# Reviewing nanobody mutations against an Acetobacter DsrE family protein

The target was a DsrE family protein from Acetobacter, or possibly one domain of it. Its site comprised a largely nonpolar helical surface, rich in alanine and methionine, bordered by loops offering hydrogen-bonding groups. All structures were computed, and each mutation's effect was inferred from a prediction of the interface rather than measured.

Target sequence: MSHPETEKADTNRGLAFFLCDNDFNRLHSAFMLAASALAMNRKVILFATGLGTKTLCREDRFDAAWQAAEAGLTAQGIATMATLREMIVAMHADLLVCETGLRRTGLKAEDMIEGVKIVGIPTFLDLSHDYKVITF

Starting nanobody: QVQLQESGGGLVQAGGSLRLSCAASGSIANALLLTWYRQAPGKQREWVATMKFDGSTFYASSVEGRFTLSRDNAKNTVYLQMNSLKPEDTAVYYCNLVKDYKQYWGQGTQVTVSS

The two are predicted to dock like this:
């Protein structure tokens, strides 16, 4: 028995999200899955890179298209990105962004929500060693 | 379609207690997240406390140790017990339910804590 597989409610089967797309609908699905996993006591890593880096920025950094899509969710009674992002933070997801992604999007570290760490892909791979990796 | 109704707010002196209720018109069993938010005048709505799918609870640091979240599935009601209230707890408190990709909001209940 080389590794304890049963820590109370937390298992080695966390979910690690590789977020590289800036499509609002794909990101909403990713965040819904992440929030659900956390609510069901699975560990979650969110690693935003490439064009997906925007997903971890402060809310006042989102453009009009994002705001319009968000309003559409509200009108339909669907869980909004603001709600999902807040819950993901409250439930202590590990929040990571790639430095290259910041450069590609023109975002800076101060544009990120609190708790985001700037790392590279090798660090993500190390941290997600025992996780199921899902790309969006 | 689920409707949420908060109650139990009111005026209370600092150091006092209140118990807020959030009654749902449908089942809260299998709710993904049951959350209380609050909004003070002129401020953004802030997260207060959440109950997860398995019934475990998380609290904002400003209320941890003073507020307790619980539920009664038979009554489809969520409770927020607020102890050791401070003037900074003054706000409209909103109940939020996330279930089946949907989220539902109550209309809010006013809590006023006088010094």

Numbering is sequential along each chain and follows no antibody scheme. Initially, the binder's CDR1 lay against the target's Ser36, Ala39, Met87 and Met91. CDR2 reached from the target's Ala39–Asn41 to Met87–Met91, and CDR3 met its Met32, Gly77, Ala79 and Thr83. Each mutant was compared with the parent sequence, meaning the best design up to that point.

## Leu32Lys

When Leu32Lys was introduced into the parent sequence, predicted binding was greatly weakened. The CDR1 leucine had rested against the target's Ser36 and Ala39, whereas the mutant had no reliable pose. These small helix residues probably offered little to compensate for burying a charge.

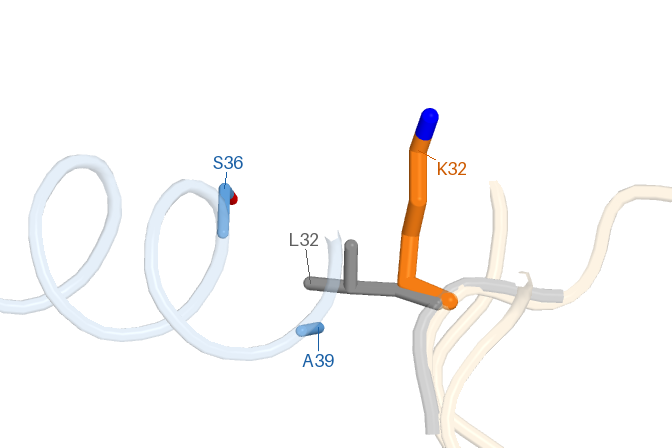
Leu32Lys overlaid on the earlier pose near target Ser36 and Ala39, with the old side chain gray, the new one orange and target residues blue. In every panel, a dashed line is a polar contact in that particular model; the discussion ignores those that don't recur across predictions.

## Asp54Thr

The model suggested that Asp54Thr left affinity higher than before. In CDR2, aspartate had only hydrogen-bonded to the target's Asn41. Threonine kept that bond and also packed against Met40 and Asn41, plausibly because it pairs a hydroxyl with a methyl group. This mutant became the parent sequence.

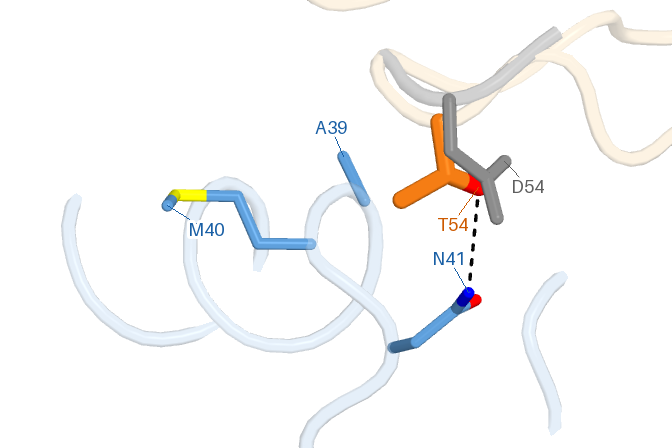
Asp54Thr beside target Ala39, Met40 and Asn41.

## Leu32Tyr

As a variant of the parent sequence, Leu32Tyr was predicted to be a much weaker binder. No dependable pose emerged, suggesting that the space leucine filled beside the target's Ser36 and Ala39 could not take a large, polar-tipped ring.

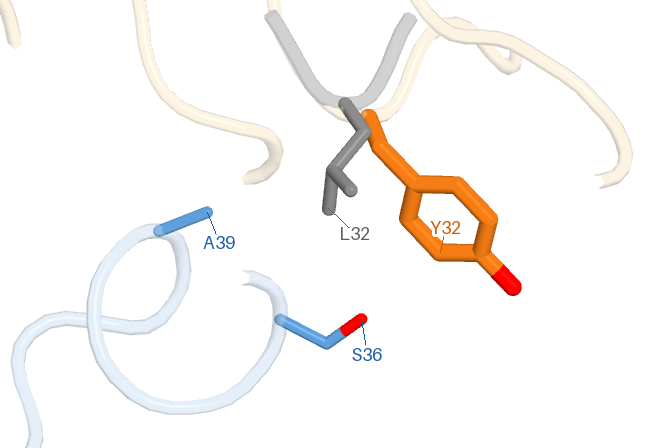
Leu32Tyr beside target Ser36 and Ala39.

## Lys52Ile + Phe53Leu + Phe58Trp

With Lys52Ile + Phe53Leu + Phe58Trp in CDR2, computed binding fell sharply. Lysine had hydrogen-bonded to the target's Asn41 and Leu38 backbone while lying against Ala39 and Met91. Isoleucine, with no polar tip, retained only Ala39. Leu53 lost the target's Met40, and Trp58 reached its Met91 and His92. The lost hydrogen bonds may have mattered, but the mutations' effects could not be separated here.

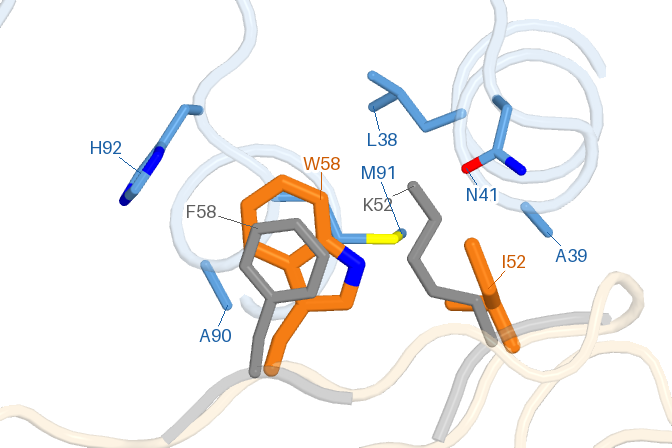
Lys52Ile and Phe58Trp with target Leu38, Ala39, Asn41, Ala90, Met91 and His92.

## Leu32Ile

The model suggested that Leu32Ile lowered affinity. Isoleucine still touched the target's Ser36 but no longer Ala39, although the binder's Tyr101 gained contact with the target's His28. Since the two isomers are similarly hydrophobic, side-chain shape appeared to matter.

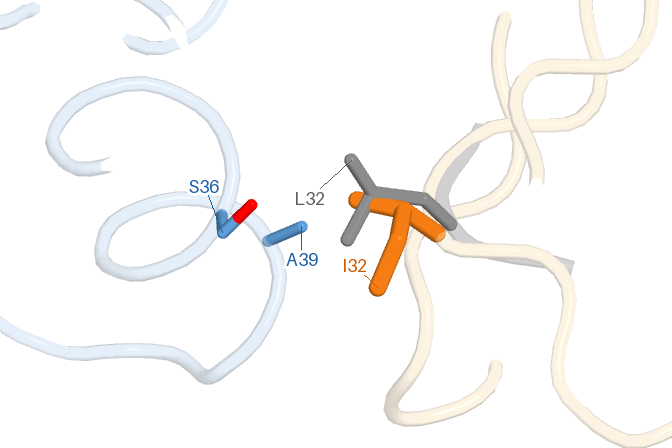
Leu32Ile beside target Ser36 and Ala39.

## Phe58Trp

Introduced alone, Phe58Trp was predicted to make a far weaker binder. Phenylalanine had only grazed the target's Ala90, while tryptophan lay against His92. That new contact did not explain the loss, though the bulkier ring may have fitted poorly. This mutation could have accounted for much of the earlier triple mutant's decline.

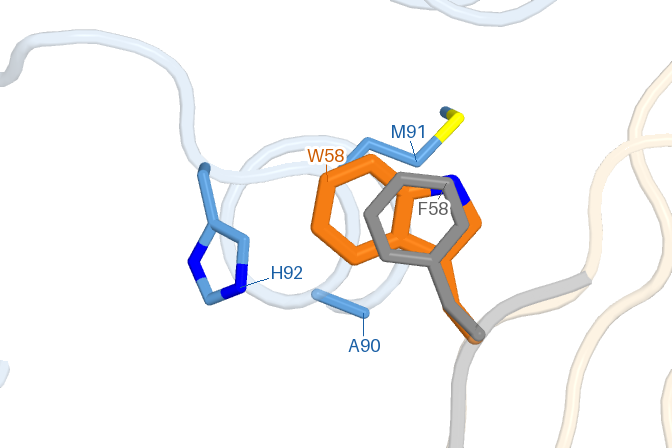
Phe58Trp near target Ala90, Met91 and His92.

## Phe53Trp + Ser56Asn + Tyr101Phe

When Phe53Trp + Ser56Asn + Tyr101Phe was introduced, modelled binding was weakened. Trp53 still covered the target's Ala39 and Met40 but lost the backbone hydrogen bond to Ala39. Asn56 bonded to the target's Asn41, which serine had scarcely reached, while the binder's Thr54 lost its bond there. In CDR3, Phe101 preserved tyrosine's contacts with the target's Met32 and Ala79. Disturbed CDR2 hydrogen bonding was a plausible cause.

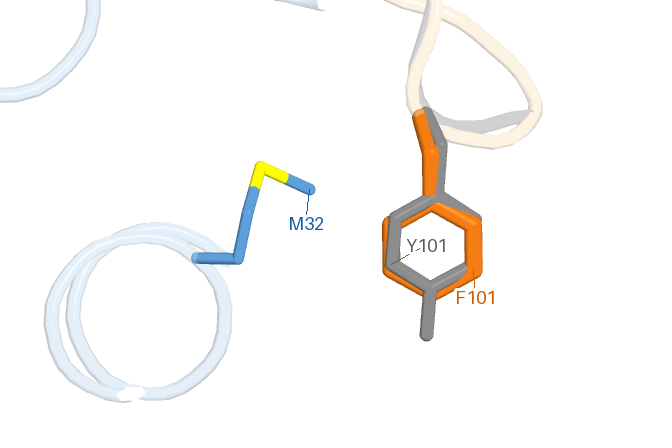
Tyr101Phe beside target Met32.

## Leu32Arg

The model suggested that Leu32Arg left affinity far lower than before. As with lysine, the mutant could not be placed with confidence, reinforcing the inference that a long, charged side chain did not suit the target's Ser36–Ala39 patch.

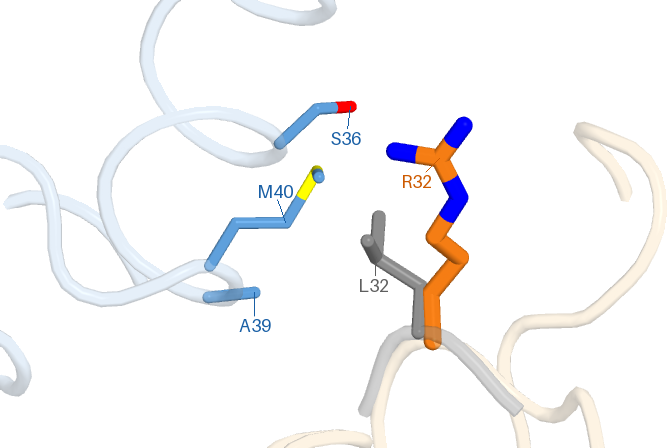
Leu32Arg overlaid on the earlier pose near target Ser36, Ala39 and Met40.

## Ser56Thr + Phe58Ile + Val98Leu

As a variant of the parent sequence, Ser56Thr + Phe58Ile + Val98Leu was a stronger predicted binder. All three original residues had made only marginal contact. Now Thr56 hydrogen-bonded to the target's Asn41, Ile58 packed against its Met91, and Leu98 in CDR3 reached its Ala79. The binder's Leu33 also met the target's Ala39. Each new side chain matched its partner's polarity, though none could be credited individually. All three were carried forward.

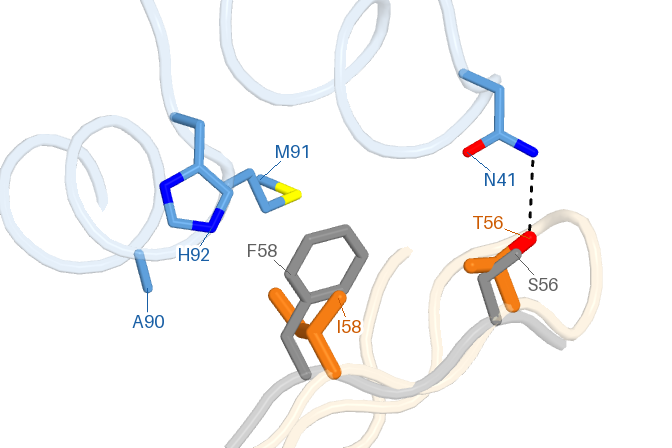
Phe58Ile and Ser56Thr with target Asn41, Ala90, Met91 and His92.

## Leu33Pro + Phe53Ile + Tyr101Leu

Adding Leu33Pro + Phe53Ile + Tyr101Leu greatly weakened predicted binding. No trustworthy pose remained after this change to all three CDRs. Leu33 had bridged the target's Ala39, Met87 and Met91, and proline might have removed that bridge and distorted CDR1. The other mutations, at residues that had held the target's Ala39, Met32 and Ala79, could also have contributed.

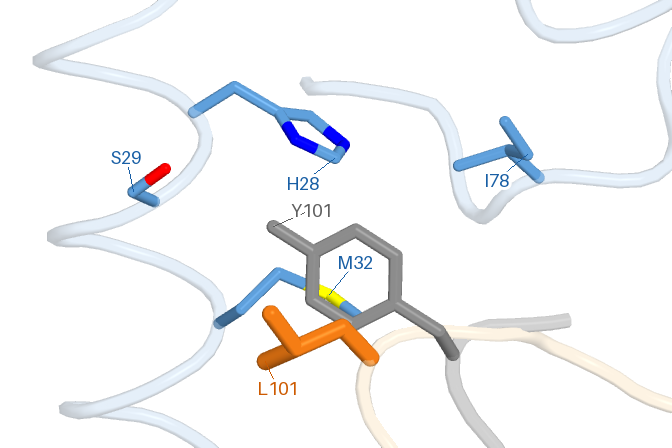
Tyr101Leu near target His28, Ser29, Met32 and Ile78.

## Thr50Val + Tyr101Ala

The model suggested that Thr50Val + Tyr101Ala raised affinity. In CDR2, threonine had merely brushed the target's Met87, whereas nonpolar valine settled against it. Ala101 gave up the target's Met32 but kept the backbone hydrogen bond to Ala79, so the ring appeared dispensable. In the binder's framework, Trp47 gained packing against the target's Glu86, while Tyr37 lost packing against Glu86 and Met87. Both mutations entered the parent sequence, their separate contributions unknown.

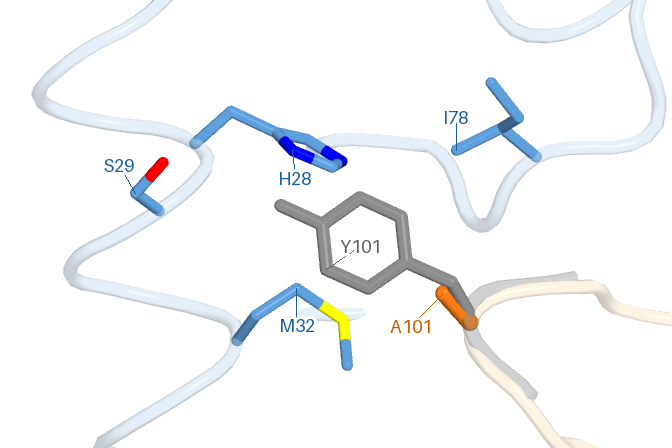
Tyr101Ala near target His28, Ser29, Met32 and Ile78.

## Leu32His + Gln103Phe

The Leu32His + Gln103Phe mutant was computed to be a much weaker binder. His32 lost the target's Ala39, as isoleucine had. In CDR3, Phe103 retained packing against the target's Ala79 and Thr83 and the backbone bond to Gly77, but could not reproduce glutamine's hydrogen bonds to Thr83 and the Thr80 backbone. Either loss might have been costly.

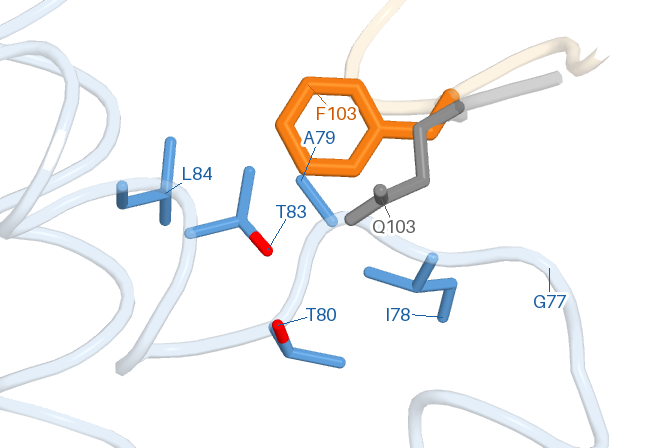
Gln103Phe with target Gly77, Ile78, Ala79, Thr80, Thr83 and Leu84.

## Lys52Glu + Phe53Ile

When Lys52Glu + Phe53Ile was introduced, expected binding dropped steeply. Glu52 still lay against the target's Ala39 and Met91, but lysine's bonds to Leu38 and Asn41 vanished, consistent with a carboxylate's inability to donate hydrogen bonds. Ile53 kept its packing but lost the backbone bond to the target's Ala39, and the binder's Thr54 detached from Asn41. The pair appeared to dismantle much of CDR2's polar network.

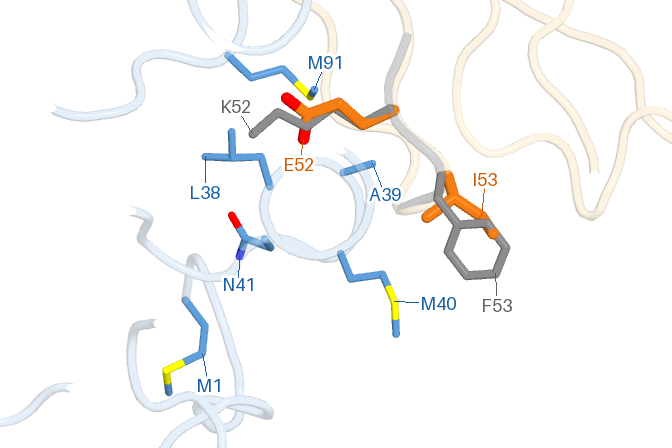
Lys52Glu and Phe53Ile with target Met1, Leu38, Ala39, Met40, Asn41 and Met91.

## Lys52Arg + Phe53Tyr + Leu98Ala

The model suggested that Lys52Arg + Phe53Tyr + Leu98Ala left affinity much lower. Arg52 and Tyr53 preserved their predecessors' contacts, apart from position 52's packing against the target's Leu38. Ala98, however, no longer reached the target's Ala79. The binder's Ala101 lost its backbone bond there, and Lys102 left the target's Gly77. Leu98 may therefore have braced CDR3, although it was never mutated alone.

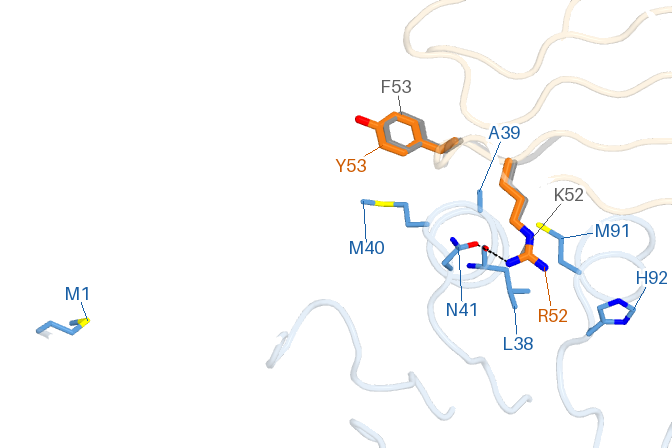
Lys52Arg and Phe53Tyr with target Met1, Leu38, Ala39, Met40, Asn41, Met91 and His92.

## Ala29Thr + Ala101Asp

As a variant of the parent sequence, Ala29Thr + Ala101Asp was predicted to bind about equally well. Neither residue at CDR1 position 29 made lasting contact, and Asp101 maintained the bond to the target's Ala79, which uses only backbone atoms. The binder's Lys102 gained the target's Ile78, while Gln103 lost its bond to Thr80. Neither mutation was retained.

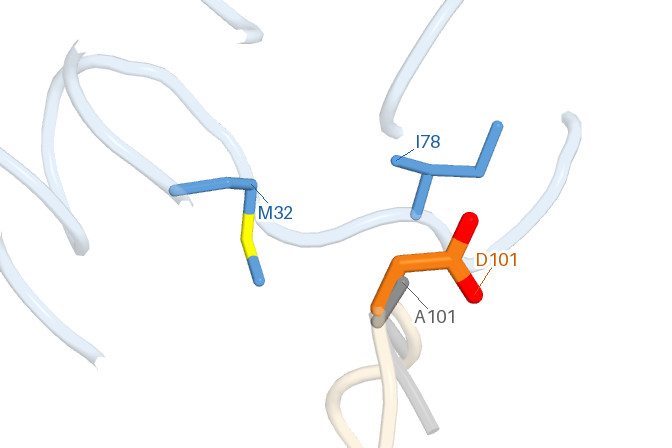
Ala101Asp near target Met32 and Ile78.

## Thr54Asp + Gln103Arg

With Thr54Asp + Gln103Arg, predicted binding was greatly weakened. Restoring aspartate removed packing against the target's Met40 and Asn41, reversing an earlier gain. The binder's Lys52 and Thr56 also lost their respective bonds to the target's Leu38 and Asn41. Arg103 held the target's Gly77 and Thr83 but lost Ala79 and Thr80, so both mutations may have contributed.

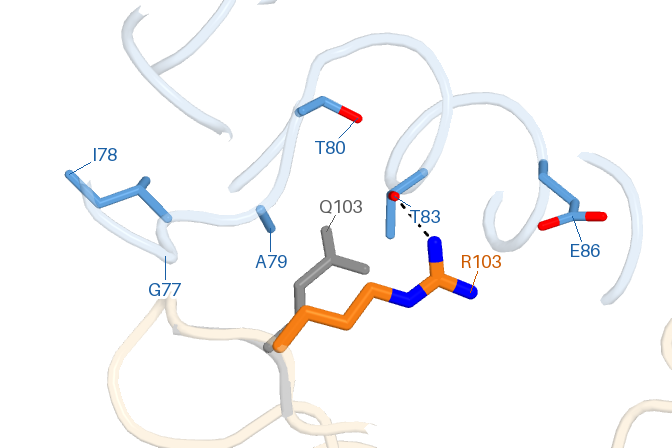
Gln103Arg with target Gly77, Ile78, Ala79, Thr80, Thr83 and Glu86.

## Lys102His

The model suggested that Lys102His left affinity about where it was. Histidine kept this CDR3 position's contact with the target's Gly77 and added Ile78, without evident benefit. Lysine was retained.

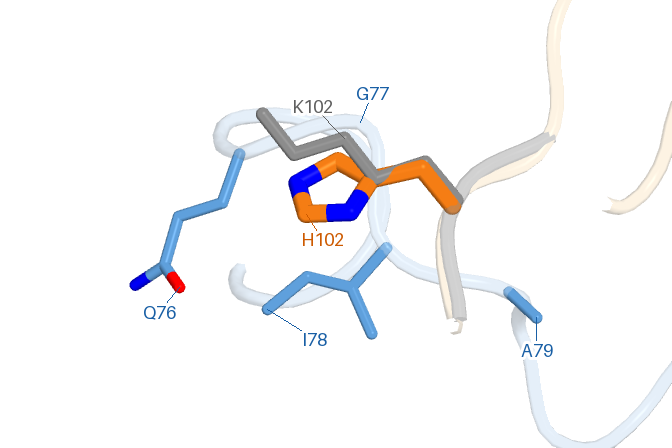
Lys102His with target Gln76, Gly77, Ile78 and Ala79.

## The final design and the target's preferences

The best design carried Thr50Val + Asp54Thr + Ser56Thr + Phe58Ile + Val98Leu + Tyr101Ala. It was predicted to bind far better than the starting nanobody, with a confidently modelled interface.

Final sequence: QVQLQESGGGLVQAGGSLRLSCAASGSIANALLLTWYRQAPGKQREWVAVMKFTGTTIYASSVEGRFTLSRDNAKNTVYLQMNSLKPEDTAVYYCNLLKDAKQYWGQGTQVTVSS

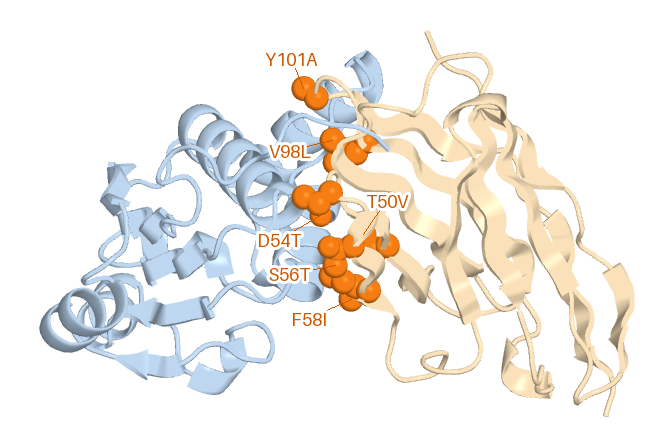
The final complex, with the target pale blue, the binder pale orange and side chains differing from the start shown as orange spheres.

On the target's helices, the predictions favored aliphatic side chains of moderate size. The clearest requirement was the binder's Leu32 against the target's Ser36 and Ala39, where charged, aromatic and even isomeric replacements fared worse. The binder's Leu33, Val50 and Ile58, alongside framework Trp47, covered the target's Met87–Met91 patch, and tryptophan was disfavored at 58.

Around the target's Asn41, the predictions favored hydrogen-bond donors: the binder's Lys52, Thr54 and Thr56, with Phe53 bonding through its backbone to the target's Ala39. Threonine at 54 outperformed aspartate, probably through added packing.

Along the target's Gly77–Thr83 stretch, they favored the binder's Leu98 for packing and Gln103 for its amide, while positions 101 and 102 tolerated some variety. Except at 32, 54, 102 and tryptophan at 58, these preferences rested on combined mutations or modelled contacts. Overall, the predictions argued against putting charge or bulk beside the target's Ser36 and Ala39, and against giving up CDR2 or CDR3 hydrogen bonds for hydrophobic side chains.